# Nanobody design against a DUF905 domain-containing protein

The target, a DUF905 domain-containing protein from Gammaproteobacteria: MNEARAVLPDDTFTREQAEAVAAQYTNVVTEEGQGAHFRLVLLHEGFMTWWAWNFEQGSRGEINHAIKRYGIRKSQ

The starting nanobody, numbered sequentially along the chain: QVQLVESGGGSVQPGESLRLSCQASGRAISLLLVAWYRQAPGKQRELVARIMLDGSTHYGDSAWGRFTISRDNTRNTVYLQMTSLNVEDTAVYYCNGNNARFDRATKKSSYWGRGTQVTVSS

A model of the two together, with the target as the first chain:
């Protein structure tokens, strides 16, 4: 069984993709917005430091980089 | 209850400037992370600018070098100063406010204004 590896895609992303990313870290969460909008949020000691809405294009590298650098992986 | 009201939109000619305002009520602007987004007809909403609690700013590609986001805590307002406007800047501009402390129980940190129209035409 292959271990799941999830980062946000280069483009817009689905709720399932965001949840797969958030599941890997203690300080990354999903949040529902208005209508079909939702986002991935990076936290530091409870404070929001970065986010990416599902409709944004061209900013996925920044959120993925921030999560790689500051994400606190869940213990395995 | 947090509310955000945008103002300052209007019709201008290419090359002119506008300053948009986003006034918060129900919470001090100093406790919010604020961003400006815009949406032109038929396009997806896109980031224009954001300002973090520490005052650091980030700009979308379309705004870089022409727009400036700023915050005035005494007026409970965030501004977007737009210069060198062109027809591609025509859009509804939305203020997005975010509670700096994320409430994991409610997962409700985000607020949107109704938007203000900016139209650039010759």

All structures and outcomes here are computed predictions, with no experiment behind them.

## CDR3 and the target's E31 strand

The first trial, N98L+F102M+K107R, scores far below the starting design, which remains the parent sequence. Originally, binder N98 hydrogen-bonds to target R39, and binder F102 rests against target V29, E31 and L43. The variant cannot be placed reliably on the target, and no single change can be blamed.

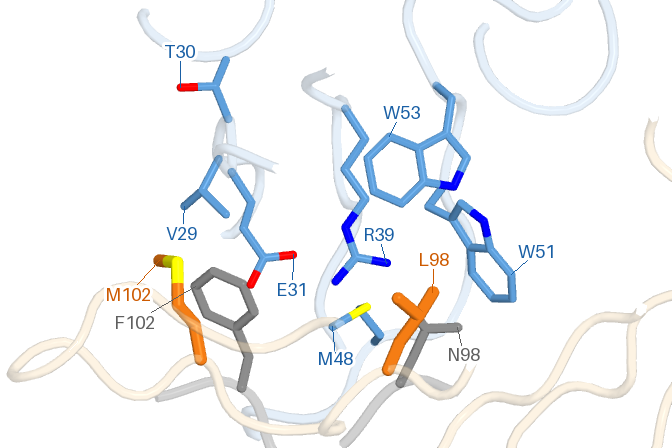
F102M and N98L near target V29, E31, R39 and M48, with old side chains gray, new ones orange and target residues blue. The close-ups each come from a single predicted structure, whose polar contacts are dashed; some don't hold up in repeat predictions, and the text doesn't count them.

S110A brings a predicted gain and enters the parent sequence. Both serine and alanine lie against target W53 and hydrogen-bond through their backbone to target E31. The unchanged contacts do not explain the gain, though a methyl group may suit the aromatic neighbor better than a hydroxyl.

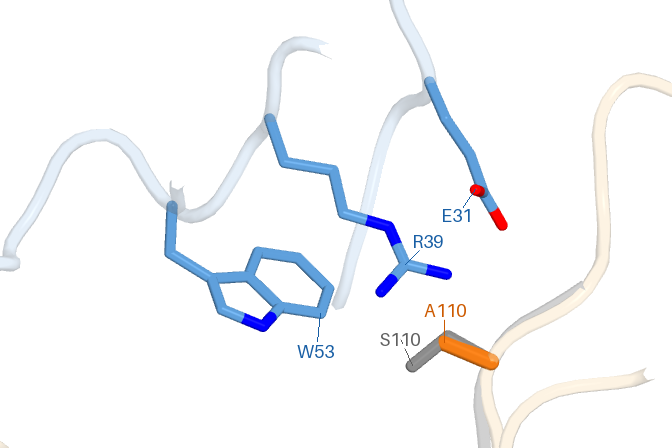
S110A beside target E31, R39 and W53.

With S109D, predicted affinity is about the same, and serine stays. Its hydrogen bonds to target E31 and R39 disappear, and aspartate puts a negative charge beside the acidic E31. New packing elsewhere, on target W51 and V41, may compensate.

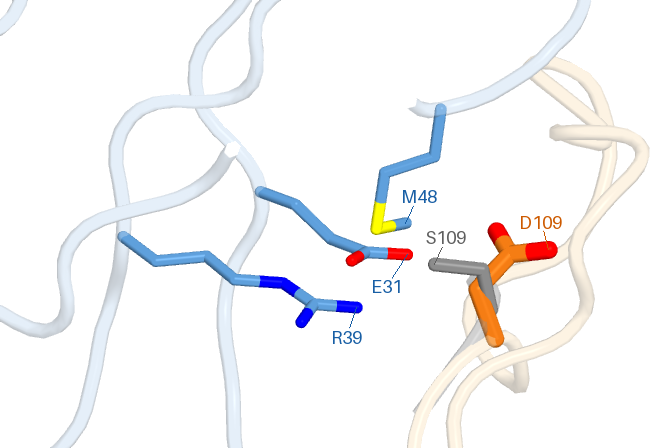
S109D with target E31, R39 and M48.

R104K also scores level with the parent sequence and is not kept. Arginine hydrogen-bonds to the backbone of target T26, whereas lysine only grazes that area, suggesting that the bond is dispensable.

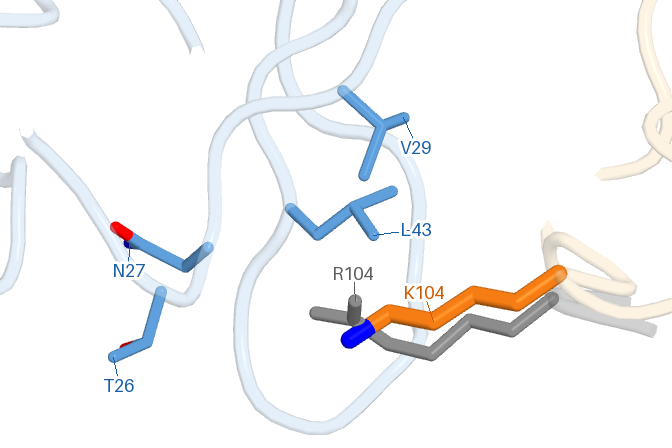
R104K near target T26, V29 and L43.

L33H+K107R+S109L gives a large predicted loss. Binder H33 still packs against target M48 and W51 and adds a hydrogen bond to the M48 backbone, while binder R107 remains peripheral. Binder L109 keeps the backbone bond to target E31 but has no polar side chain to offer. Covering that carboxylate with leucine may be costly, although the trial does not separate the changes.

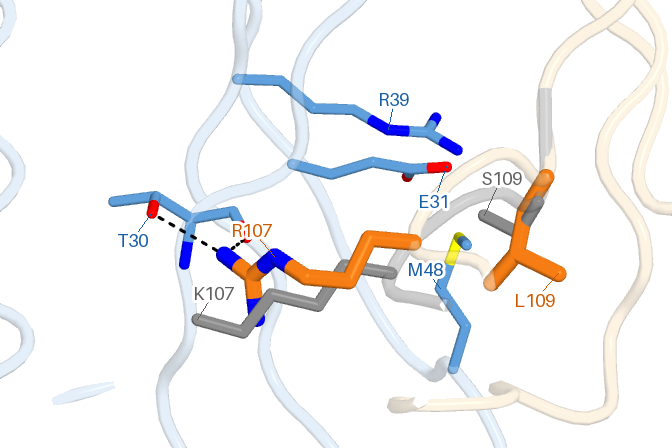
S109L and K107R by target T30, E31 and R39.

The modelled interface deteriorates with S109P. Serine's bonds to target E31 and R39 vanish, proline finds no lasting contact, and binder A110 loses its backbone bond to target E31 too. Proline lacks a backbone NH and restricts the chain's shape, which probably disrupts pairing with this strand.

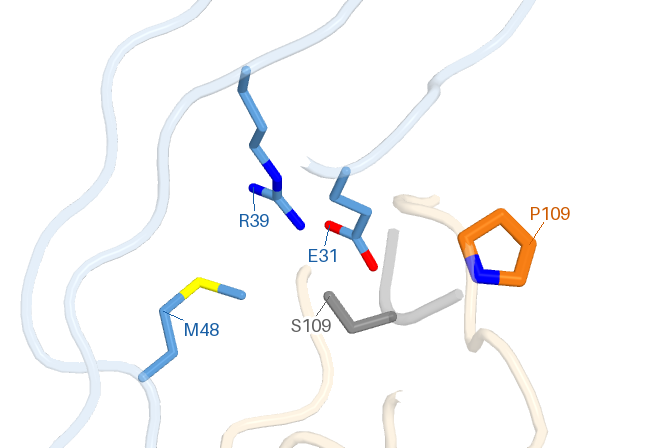
S109P alongside target E31, R39 and M48.

## The CDRs around target M48 and W51

L33W leaves predicted affinity essentially unchanged, so leucine is retained. Either side chain covers target M48 and W51. The binder gains contacts at target Q34 and H37 but gives up others at T49, W51 and W53, apparently an even trade.

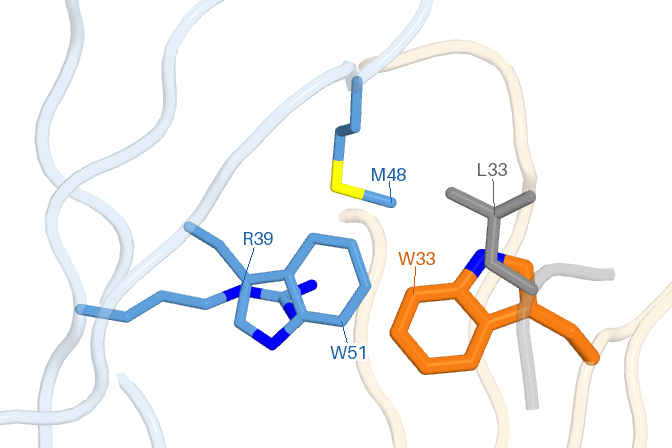
L33W next to target R39, M48 and W51.

Predicted affinity is much lower for N96V+F102P+S109E. Binder position 96 has little contact before or after. Binder P102 touches target L43 and M48 but lacks phenylalanine's backbone bond to target G46, and binder E109 loses serine's bonds to target E31 and R39. Releasing the loop at both places plausibly explains the loss.

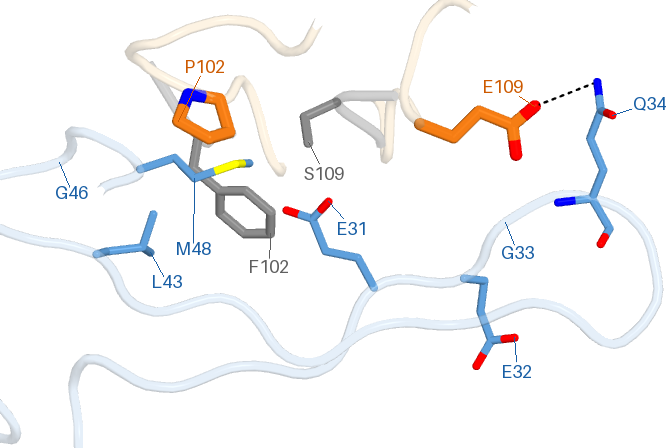
F102P and S109E among target E31, E32, L43, G46 and M48.

R50D+A100F+F102T scores far below the parent sequence. In the parent, binder R50 leans on target W51, while binder A100 and F102 pair backbone to backbone with target M48 and G46, respectively. The variant has no dependable bound arrangement, so crowding at 100 or lost aromatic packing at 102 can only be guesses.

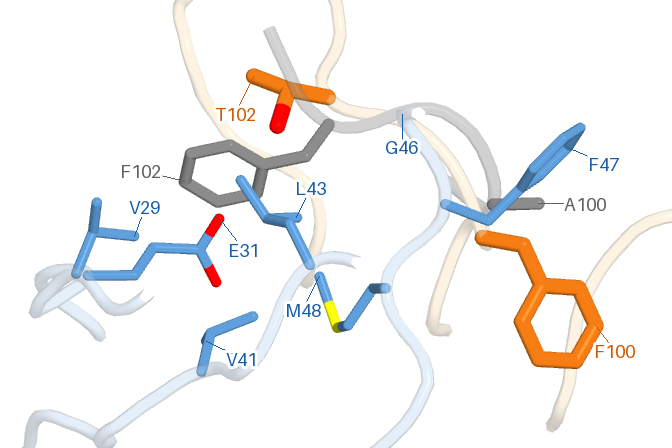
F102T and A100F near target L43, G46, F47 and M48.

N98R alone produces a large predicted loss. Asparagine hydrogen-bonds to target R39 and sits against target M48; with arginine, no convincing complex emerges. A long, positive side chain probably crowds this site and repels R39.

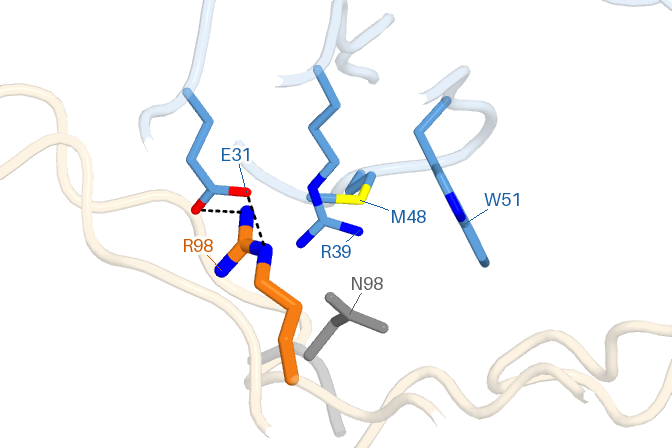
N98R with target E31, R39, M48 and W51.

## CDR2, the CDR3 tip and the surface from target L43 to W51

With R50L+F102Y+R104F, the modelled interface improves, and all three changes join the parent sequence. Binder L50 reaches target W50 as well as W51. Binder Y102 preserves phenylalanine's contacts while adding packing against target M48 and a hydrogen bond to target E31. Binder F104 exchanges arginine's bond to target T26 for contact with target L43. Broader hydrophobic coverage and the tyrosine hydroxyl may both help, but the credit belongs to the set.

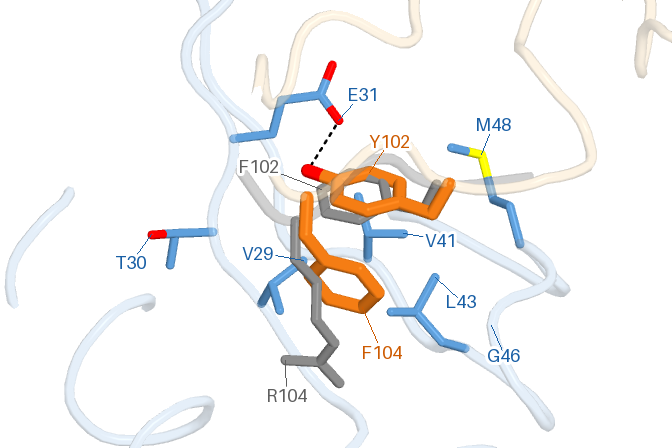
F102Y and R104F by target V29, E31, L43 and M48.

R101E scores about even with the new parent sequence and is set aside. Both side chains lie against target F47, so this contact seems to depend little on charge.

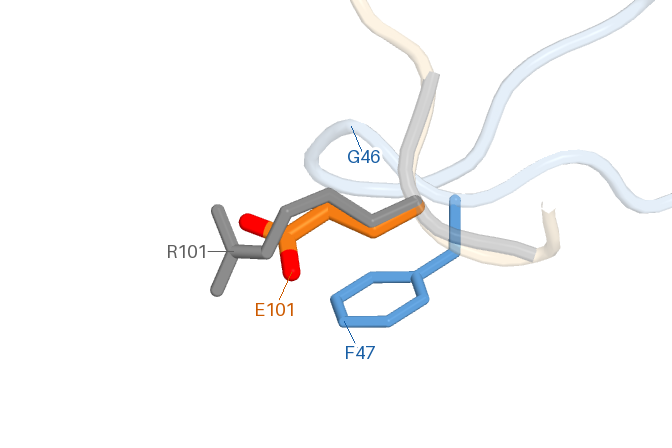
R101E beside target G46 and F47.

A large predicted loss follows L33V+Y102F+K108P. The changes shorten the side chain facing target M48 and W51, remove the hydroxyl available to target E31, and stiffen CDR3. No trustworthy pose shows which matters. Earlier parent sequences accommodate F102, so suspicion falls more on the other changes or their combination.

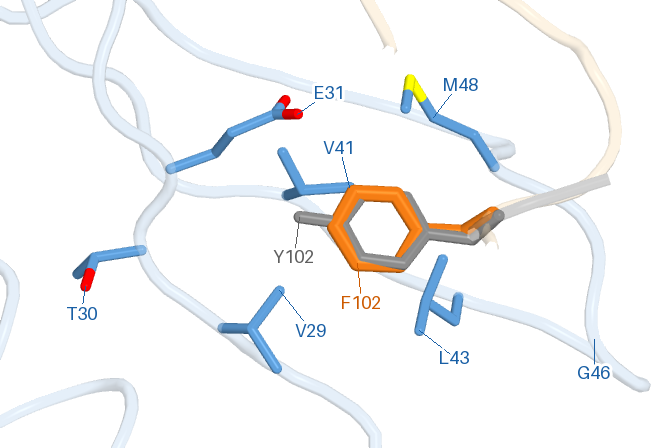
Y102F near target V29, E31, L43 and M48.

For M52Q, predicted affinity is lower. Methionine and glutamine each merely brush target T49, and binder Y37 even gains a hydrogen bond to target W53. The contacts leave this loss unexplained.

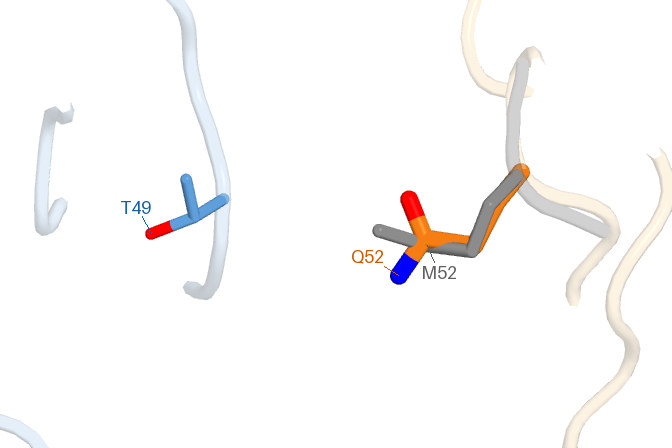
M52Q next to target T49.

## The return stretch of CDR3

S109N scores above the parent sequence and is carried forward. Asparagine keeps both backbone and side-chain hydrogen bonding to target E31, though serine's bond to target R39 goes. Elsewhere, binder Y102 adds contact with target V41, and binder Y37 loses its bond to target E56. A neutral amide can donate a hydrogen bond to glutamate, which may explain why it helps where the similarly sized aspartate, in an earlier parent, does not.

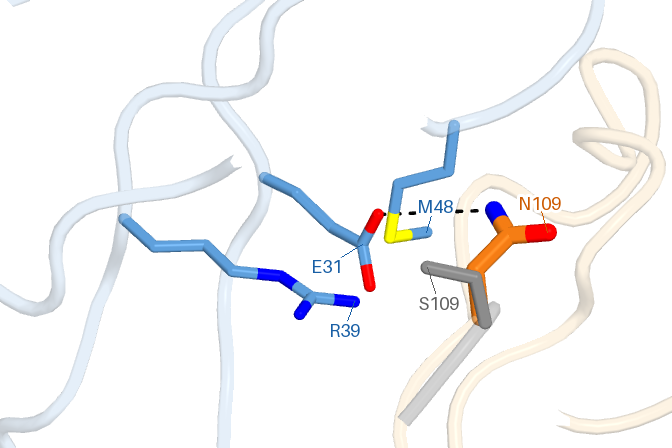
S109N with target E31, R39 and M48.

A105E makes no appreciable difference to predicted affinity and is not adopted. Neither residue stays in contact with the target, which fits the lack of effect.

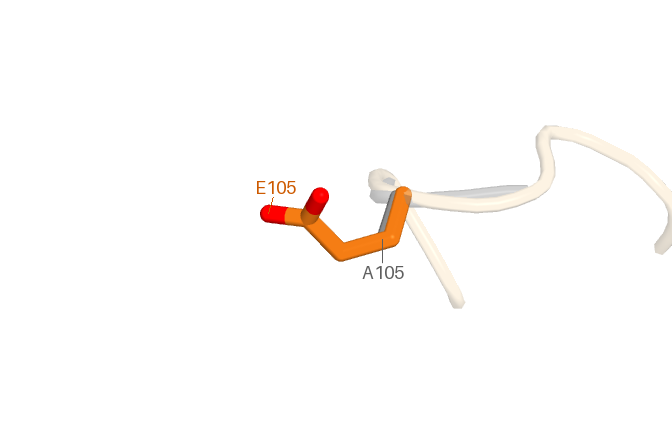
A105E, with no target residue near enough to draw.

## The whole interface

The best design carries R50L+F102Y+R104F+S109N+S110A and scores far above the start, with a confidently predicted interface: QVQLVESGGGSVQPGESLRLSCQASGRAISLLLVAWYRQAPGKQRELVALIMLDGSTHYGDSAWGRFTISRDNTRNTVYLQMTSLNVEDTAVYYCNGNNARYDFATKKNAYWGRGTQVTVSS

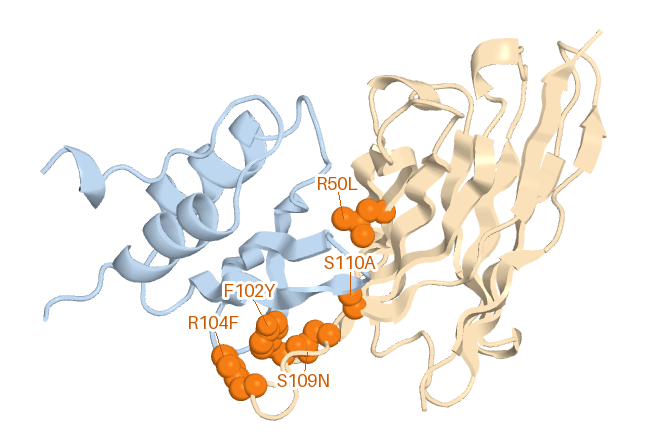
The final complex, with the target pale blue, the binder pale orange and side chains that differ from the start as orange spheres.

The predictions favor a CDR3 held by backbone hydrogen bonds: binder A100 to target M48, binder Y102 to target G46, and binder N109 and A110 to target E31. Along this loop they favor asparagine at 98, facing target R39, a neutral hydrogen-bond donor at 109, preferably asparagine, and a small nonpolar residue at 110.

They also favor covering the target's hydrophobic surface. Binder Y102 and F104 meet target L43, and binder L50 meets target W50 and W51, although these three are supported only as a group. Binder L33 covers target M48 and W51, where tryptophan adds no predicted benefit. The binder's framework residues Y37 and W112, never varied, pack against target W53 and F55.

The binder changes to avoid, by these predictions, are arginine at 98 above all, then proline at 109 and glutamine at 52. Nonaromatic residues at 102, leucine or glutamate at 109 and proline at 108 appear only in combinations with large predicted losses, so they warrant caution. Adding negative charge at 101 or 105 is tolerated but brings no predicted gain.